Changing a nanobody against an anti-anti-sigma factor

The target is an anti-anti-sigma factor from Couchioplanes caeruleus: MAGTNVGRQSPRPLVVTCVRRGGGRQRIRVIGDLDASAVAGFHAKVTPLVAPPARIVELDLVGVGFCDVAGGRELLMLRCQAARQQIRLDLVAAHPAVWFLLHLLDEQAWLLHPGQQ

The starting nanobody, numbered sequentially along its chain: QVQLVESGGGLVQPGGSLRLSCAASGIILSLVVVGWYRQAPGKQRELVARSNILGRTNYADSVKGRFTISRDNDKSTVYLQMNSLKPEDTAVYYCNIYGPNSDNGRLINSWGQGTQVTVSS

The predicted pose of the binder on its target:
């Protein structure tokens, strides 16, 4: 076999970490698959982090190797949550596959450029 | 690293046309959102045209039907064709790219230094 490992692993639990940088800025890093099975856990972990006193939340998705439509829609919902609380949510890193998915789901592309409008 | 160089600006009479070019180096153009922005003196910078990685375009209402964004990924160049120019189109025009570095996924937001377009009789 030329390095193919079909069926080797089950999806890992989604990990969310947060580093606060002062001045209401914090970075949230997500590691693991963000799919339909992970959405509830992601929501529970991230919702308290995207709330006052936070003012700018940087979202780092480079550790998300797979994201399906349910995961993508949850990310868009998170943006709506941030906007309602006057919190700027900036996407700062993403795997190209996640980048493509977000383009398919979000024609307005608010996650796809800095929070300048 | 990433460099964006605009050209094609200048002085033109109302009703005239110009084609702006933006040569991009240090980036894979097919992976990034490309755009043109403009800023007139005393005004905020505004979006003029954007093209996403799926080829979908978005234009400011004030330029719809007159301006066309395009790109040539093989030549790593972004274009803005500007037709039926009006004095209110006078501004410095900036090329912008936004998207992931293929090596590490970090989103890069880069701007050119701008090219002046002046529309007057």
């Amino acid at each position: 076999m030329a390095g193919t490992n079909v069926g080797r692993q089950s999806p890992r639990p989604l990990v969310v970490t947060c580093v606060r940088r002062g001045g209401g800025r914090q970075r949230i890093r997500v590691i693991g698959d963000l799919d339909a099975s992970a959405v509830a856990g992601f929501h529970a972990k991230v919702t308290p982090l995207v709330a006052p006193p936070a003012r700018i939340v940087e979202l780092d998705l480079v550790g998300v190797g797979f994201c399906d439509v349910a995961g993508g829609r949850e990310l868009l919902m998170l943006r709506c949550q941030a906007a309602r609380q006057q919190i700027r949510l900036d996407l700062v890193a993403a795997h190209p596959a996640v980048w493509f998915l977000l383009h398919l789901l979000d024609e307005q592309a608010w996650l796809l450029h800095p929070g300048q409008q | 690293q990433v460099q964006l160089v605009e050209s094609g600006g200048g002085l033109v009479q109302p009703g005239g046309s110009l084609r702006l070019s933006c040569a991009a180096s240090g980036i894979i153009l097919s992976l990034v959102v490309v755009g043109w922005y403009r800023q007139a003196p005393g005004k905020q910078r505004e979006l003029v045209a954007r093209s996403n990685i799926l080829g979908r375009t978005n234009y400011a209402d004030s330029v719809k039907g007159r301006f066309t964004i395009s790109r040539d990924n093989d030549k790593s160049t972004v274009y803005l064709q500007m037709n039926s120019l009006k004095p209110e189109d006078t501004a410095v025009y900036y090329c912008n790219i936004y998207g992931p570095n293929s090596d590490n996924g970090r989103l890069i937001n880069s701007w050119g230094q701008g090219t002046q377009v002046t529309v007057s009789s």

All structures and changes in binding described here are predictions, not measurements.

Problem 1. Binder Ser102 has no steady target contact, while Leu107, also in CDR3, rests against target Leu91, Val92 and Trp99. With S102P and L107M, would the predicted complex be more or less stable?

Solution. More stable, so this variant becomes the parent sequence. Met107 keeps those contacts and the backbone hydrogen bond to target Val92, and Pro102 grazes target Pro96. Flexible methionine may fit better, or proline may steady the loop.

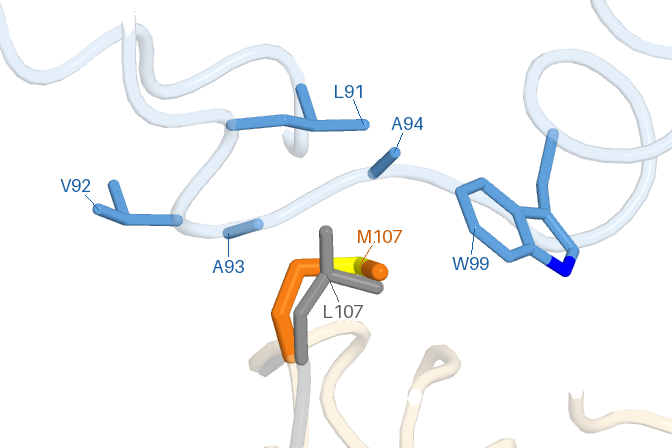
L107M beside target Leu91, Val92 and Trp99, with the old side chain gray, the new orange and the target blue. Throughout, dashed lines are the polar contacts of just the one model drawn; the text goes by what most predictions agree on, which may be fewer bonds.

Problem 2. Binder Gly105 shares a backbone hydrogen bond with target Ala94, and Met107 covers target Leu91, Val92 and Trp99. Would predicted binding be better or worse after G105L and M107I?

Solution. Neither, so the parent sequence stays. Leu105 adds target Val62 and His95, and Ile107 adds target Ala93, but binder Val33 and Leu54 lose target Trp99 and His103, respectively. Gains and losses may cancel.

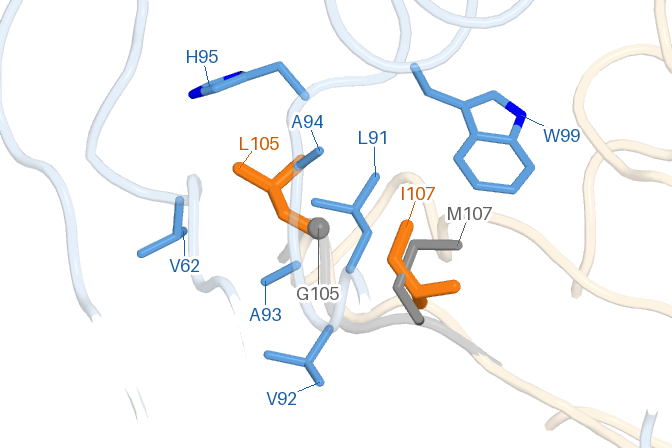
G105L and M107I with target Val62, Ala93, His95 and Trp99.

Problem 3. Binder Leu54 contacts target Phe100, His103 and Leu104. Binder Tyr98 lies against target Trp99 and Leu112 through Pro114, hydrogen bonding to the Leu91 and Leu112 backbones. After L54I and Y98E, is the binder expected to attach better?

Solution. No, less well. Ile54 loses target His103, while Glu98 holds only target Leu111 and Leu112. A carboxylate probably replaces an aromatic ring poorly on this nonpolar patch, though either change could be responsible.

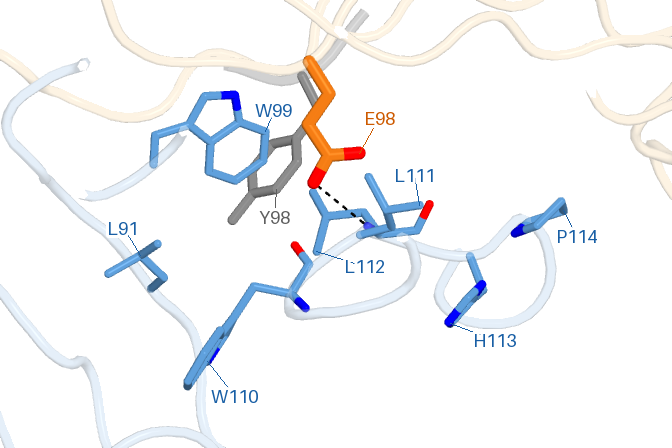
Y98E among target Leu91, Trp99, Leu111 and Leu112.

Problem 4. Binder Gly105 bonds to target Ala94, and Met107 meets target Leu91, Val92 and Trp99. Is G105L with M107L neutral for predicted binding?

Solution. Yes, neutral, and neither is kept. Leu105 reaches target Val62 and His95, and Leu107 retains methionine's partners, but binder Val33 loses target Trp99. A gain at 105 may offset a poorer fit at 107.

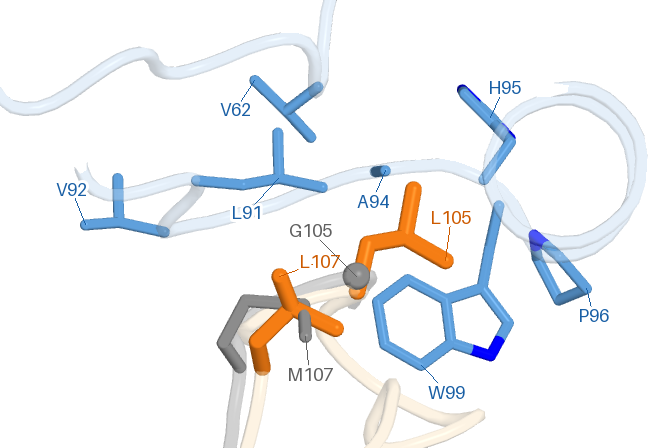
G105L and M107L with target Val62, Leu91, His95 and Trp99.

Problem 5. Binder Val33, in CDR1, touches target Trp99, His103 and Leu111, while Leu54, in CDR2, touches target Phe100, His103 and Leu104. A colleague expects V33I with L54P to weaken binding. Do the predictions agree?

Solution. Yes, by a wide margin. Ile33 keeps valine's partners, but Pro54 has no steady contact. Proline probably cannot reach the target helix as leucine does, and may distort CDR2.

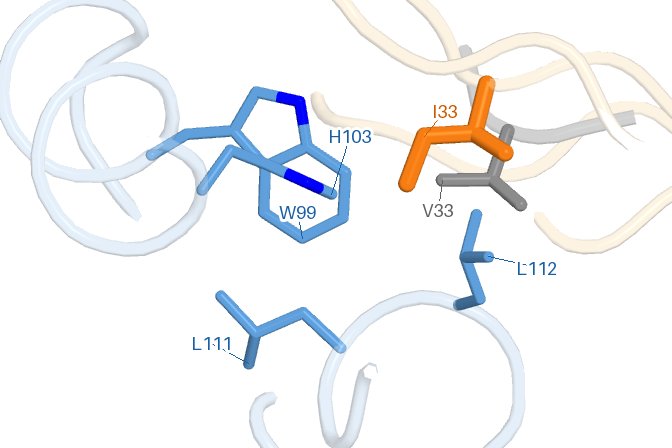
V33I beside target Trp99, His103 and Leu111.

Problem 6. Binder Asn58 brushes target Gln108 and Ala109, and binder Ile108 has no lasting contact. With N58R and I108L, would the modelled complex be more or less stable?

Solution. Less stable. Arg58 only brushes target Gln108, and binder Leu108 gains no partner. The contacts do not explain the decline.

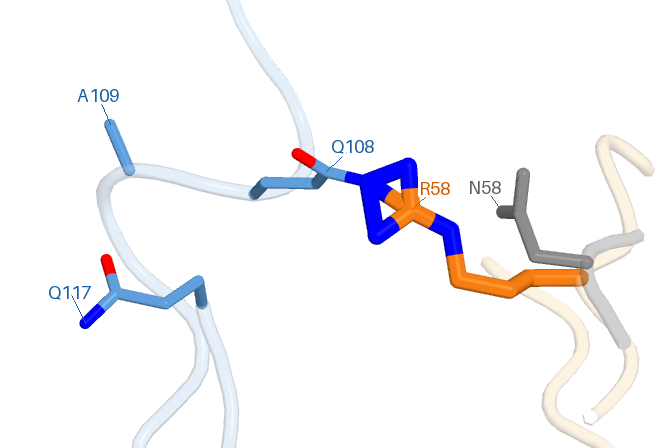
N58R near target Gln108, Ala109 and Gln117.

Problem 7. Binder Arg106 grazes target Val92 and Ala93, while Met107 sits against target Leu91, Val92 and Trp99. Would predicted binding be better or worse after R106Y and M107Y?

Solution. Far worse. The binder cannot be placed reliably, so its new contacts are unknown. Two bulky rings may disrupt the pairing of CDR3 with the target backbone.

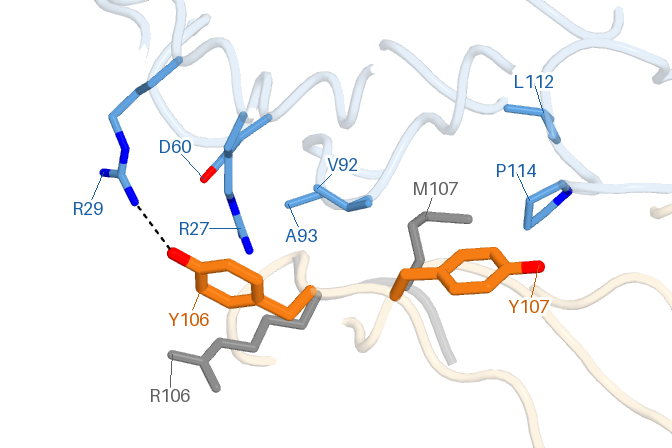
R106Y and M107Y with target Val92, Ala93 and Leu112.

Problem 8. Binder Val33 contacts target Trp99, His103 and Leu111, and binder Gly99 just reaches that tryptophan. After V33I and G99E, is the binder predicted to attach better?

Solution. No, much less well, and no dependable bound arrangement emerges. Ile33 kept its contacts in trial 5, so suspicion leans toward Glu99, which adds bulk and charge where there was no side chain.

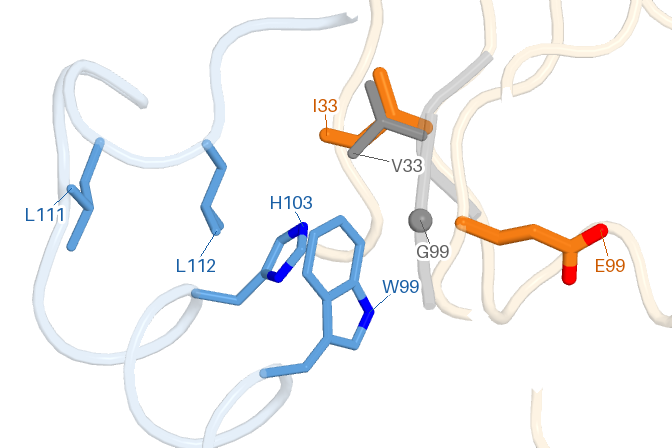
V33I and G99E with target Trp99, His103 and Leu111.

Problem 9. Binder Ile28, in CDR1, has no steady partner, and Gly105 offers only its backbone bond to target Ala94. Is I28T with G105L neutral for computed binding?

Solution. No, it is beneficial, and both changes join the parent sequence. Leu105 keeps the bond and adds packing against target Val62 and His95, while Thr28 gains no contact. Burying more nonpolar surface while retaining binder Met107 is the likely reason, although Thr28 may contribute indirectly.

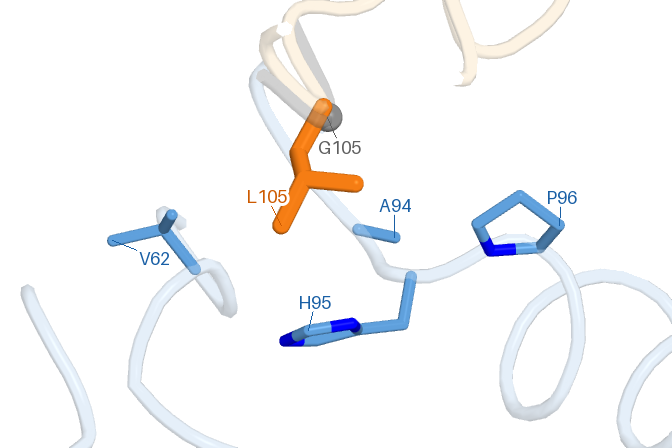
G105L beside target Val62, Ala94 and His95.

Problem 10. Binder Leu31 leans on target Pro96 and hydrogen bonds through its backbone to target Trp99. Binder Arg50 lacks a steady contact. Is a colleague's expectation of poorer binding after L31I and R50D borne out?

Solution. Yes, predicted binding is far poorer. The binder shifts, Ile31 loses both contacts, and Asp50 merely grazes target Trp110. Branching near the backbone may unsettle CDR1, or the charge reversal may drive the shift.

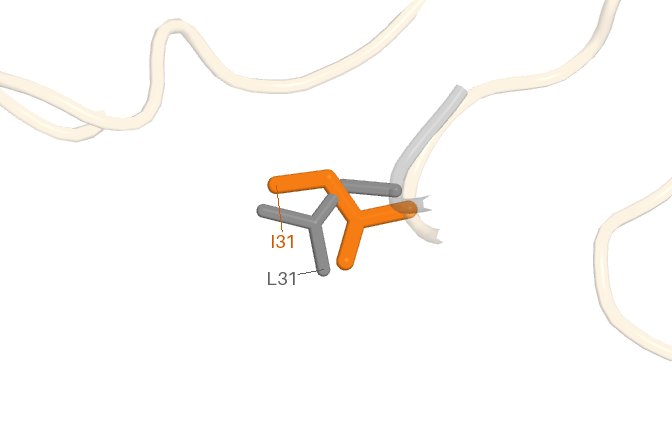
L31I, with the old and new binders superimposed.

Problem 11. Binder Leu54 covers target Phe100, His103 and Leu104, and binder Gly99 skims target Trp99. With L54A and G99R, would the predicted complex be more or less stable?

Solution. Much less stable, with no trustworthy placement. Alanine is probably too short for this patch of helix, and arginine may crowd the tryptophan.

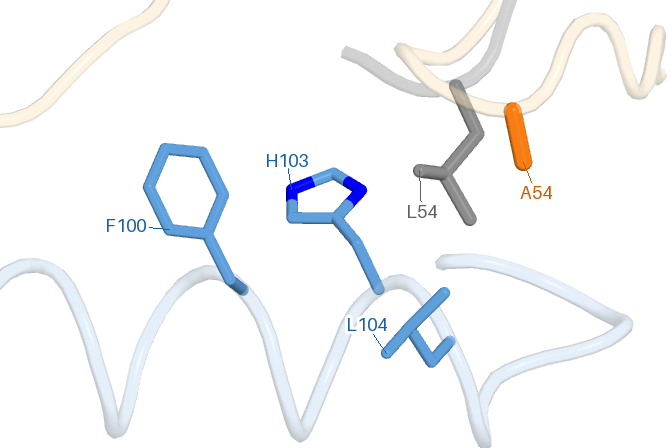
L54A with target Phe100, His103 and Leu104.

Problem 12. Binder Asn58 brushes target Gln108, and Met107 now contacts target Leu91, Val92, Ala93 and Trp99. Would modelled binding be better or worse after N58E and M107L?

Solution. Worse. Glu58 meets target Trp110 and Leu107 keeps methionine's partners, but binder Pro100 loses target Pro96. Leucine may seat CDR3 differently, or the new negative charge may be unwelcome near target Glu107.

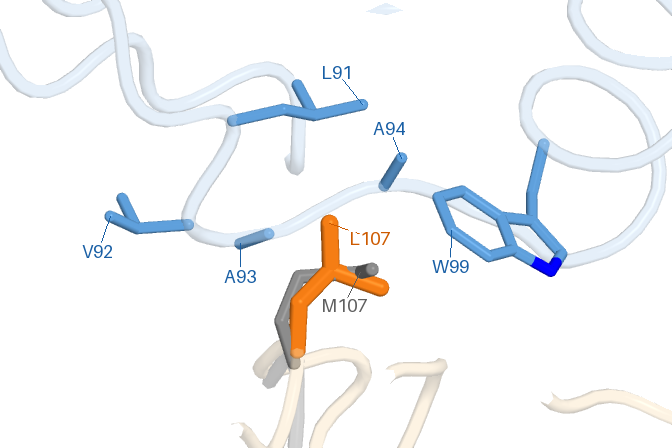
M107L beside target Leu91, Val92, Ala93 and Trp99.

Problem 13. Binder Arg50 has no regular partner, and Asn58 lightly touches target Gln108. After R50T and N58F, is the binder expected to attach better?

Solution. No, about as before, so neither is kept. Phe58 settles against target Glu107 and Gln108, while Thr50 gains nothing. A ring on these polar residues probably adds little.

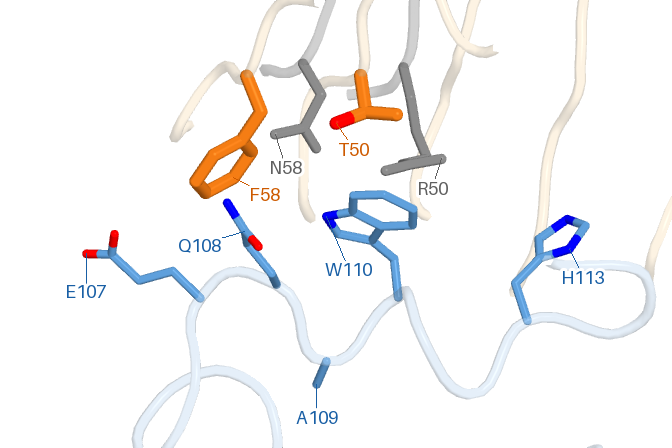
N58F and R50T near target Glu107, Gln108 and Trp110.

Problem 14. Binder Leu105 touches target Val62 and His95, and Met107 spans target Leu91 through Ala93 and Trp99. Is L105G with M107L neutral for predicted binding?

Solution. No, it is strongly detrimental. Both backbone bonds survive, but Gly105 gives up target Val62 and His95, and Leu107 misses target Ala93. The backbone pairing seems to need side-chain packing alongside it.

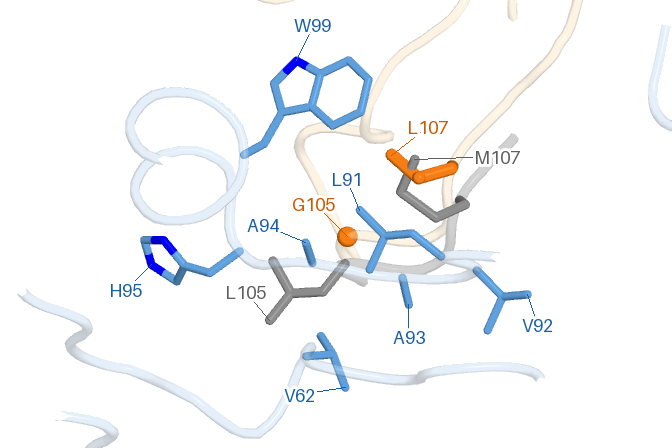
L105G and M107L with target Val62, Ala93, His95 and Trp99.

Problem 15. Binder Val33 and Met107 both touch target Trp99, and the methionine also covers target Leu91 through Ala93. A colleague predicts weaker binding with V33S and M107I. Is that so?

Solution. Yes, far weaker as modelled. Ile107 keeps its partners, but Ser33 leaves the tryptophan. Hydrogen bonds from binder Leu31 to target Trp99 and binder Tyr98 to target Leu91 also vanish. Small, polar serine may loosen this cluster, possibly aided by isoleucine's different shape.

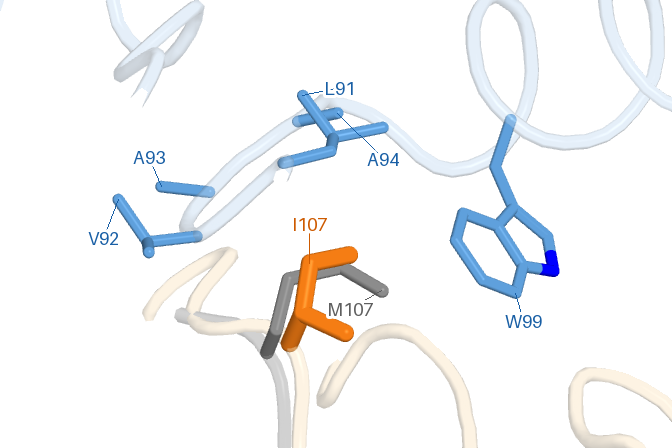
M107I beside target Leu91, Val92, Ala93 and Trp99.

Problem 16. Binder Val33 rests on target Trp99, and Leu105 on target Val62 and His95. With V33S and L105G, would the computed complex be more or less stable?

Solution. Less stable. Those contacts disappear, as does the packing of binder Arg56 against target Glu107. Shrinking two nonpolar side chains probably leaves less surface buried.

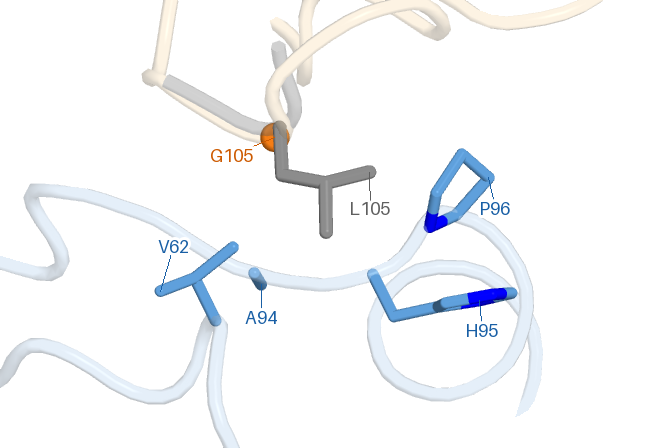
L105G beside target Val62, Ala94 and His95.

Problem 17. Binder Arg56 lies along target Glu107 and hydrogen bonds to the backbone of target His103. Binder Gly99 grazes target Trp99. Would predicted binding be better or worse after R56V and G99K?

Solution. Far worse, leaving the binder's position uncertain. Valine lacks arginine's reach, charge and side-chain hydrogen bond donors, and lysine may not fit in glycine's place.

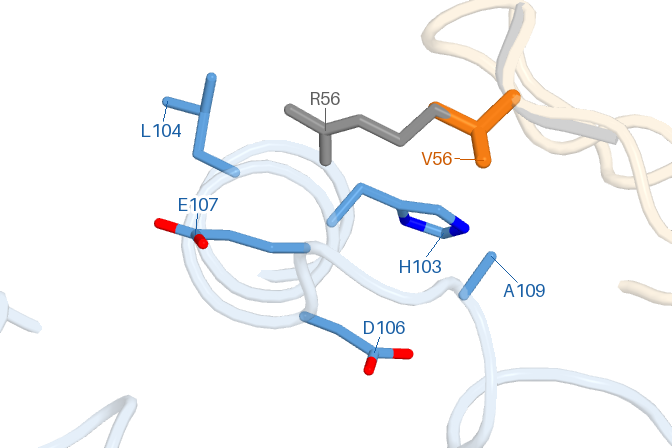
R56V superimposed on the parent complex, near target His103 and Glu107.

Problem 18. Binder Val33 touches target Trp99, and binder Pro100 touches target Pro96 and Trp99. After V33S and P100L, is the binder predicted to attach better?

Solution. No, far less well, and no reliable complex is found. Both changes may disturb packing around the tryptophan, and losing proline may also slacken CDR3.

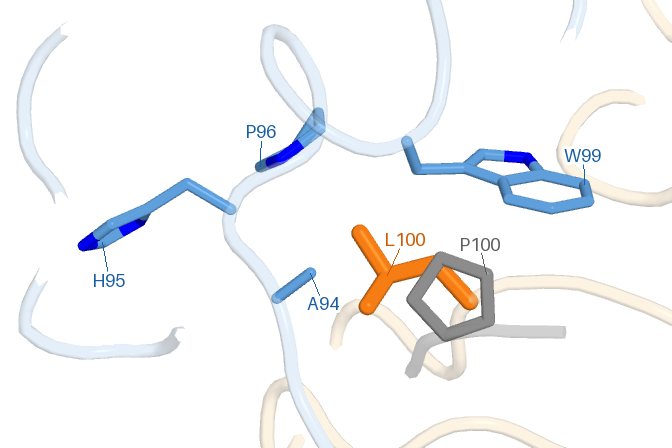
P100L with target Pro96 and Trp99.

Problem 19. Binder Tyr98 contacts target Trp99 and Leu112 and bonds to the backbone of target Leu91, while binder Gly99 skims the tryptophan. Is it true, as a colleague thinks, that Y98L with G99T lowers predicted binding?

Solution. Yes, greatly, and the new contacts cannot be established. Leucine lacks tyrosine's ring and hydroxyl, and threonine may strain a backbone shape that glycine allows.

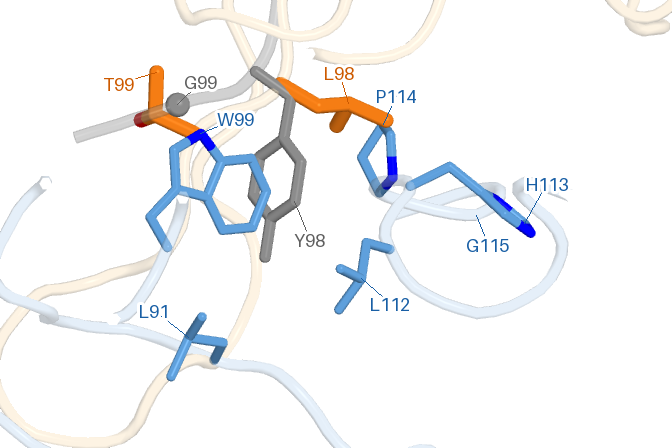
Y98L and G99T superimposed on the parent complex, near target Leu91, Trp99 and Leu112.

The best design carries I28T, S102P, G105L and L107M, has a confidently modelled interface, and is predicted to bind far better than the starting nanobody: QVQLVESGGGLVQPGGSLRLSCAASGITLSLVVVGWYRQAPGKQRELVARSNILGRTNYADSVKGRFTISRDNDKSTVYLQMNSLKPEDTAVYYCNIYGPNPDNLRMINSWGQGTQVTVSS

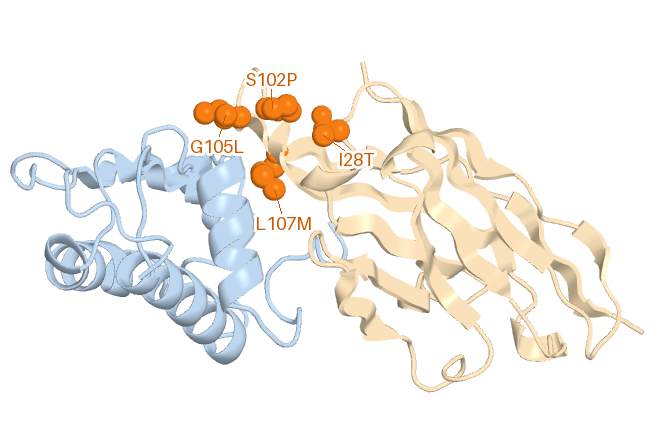
The final complex, with the target pale blue, the binder pale orange and the changed side chains as orange spheres.

The predictions favor a binder that surrounds target Trp99 with nonpolar side chains and pairs its CDR3 backbone with target Val92 and Ala94. Along that pairing, they favor binder Leu105, reaching target Val62 and His95, together with flexible Met107. Binder Leu31, Val33, Ile53, Pro100 and aromatic Tyr98 enclose the tryptophan. Further along the helix, binder Leu54 covers target Phe100, His103 and Leu104, while long, positive Arg56 meets target Glu107.

Because changes came in pairs, individual effects remain inferences. Still, the predictions argue for keeping binder Gly99, since every variant replacing it loses a reliable placement. They also disfavor serine at binder position 33, alanine or proline at 54, loss of the ring at 98 and paired tyrosines at 106 and 107, and they show no gain from added contacts at 58.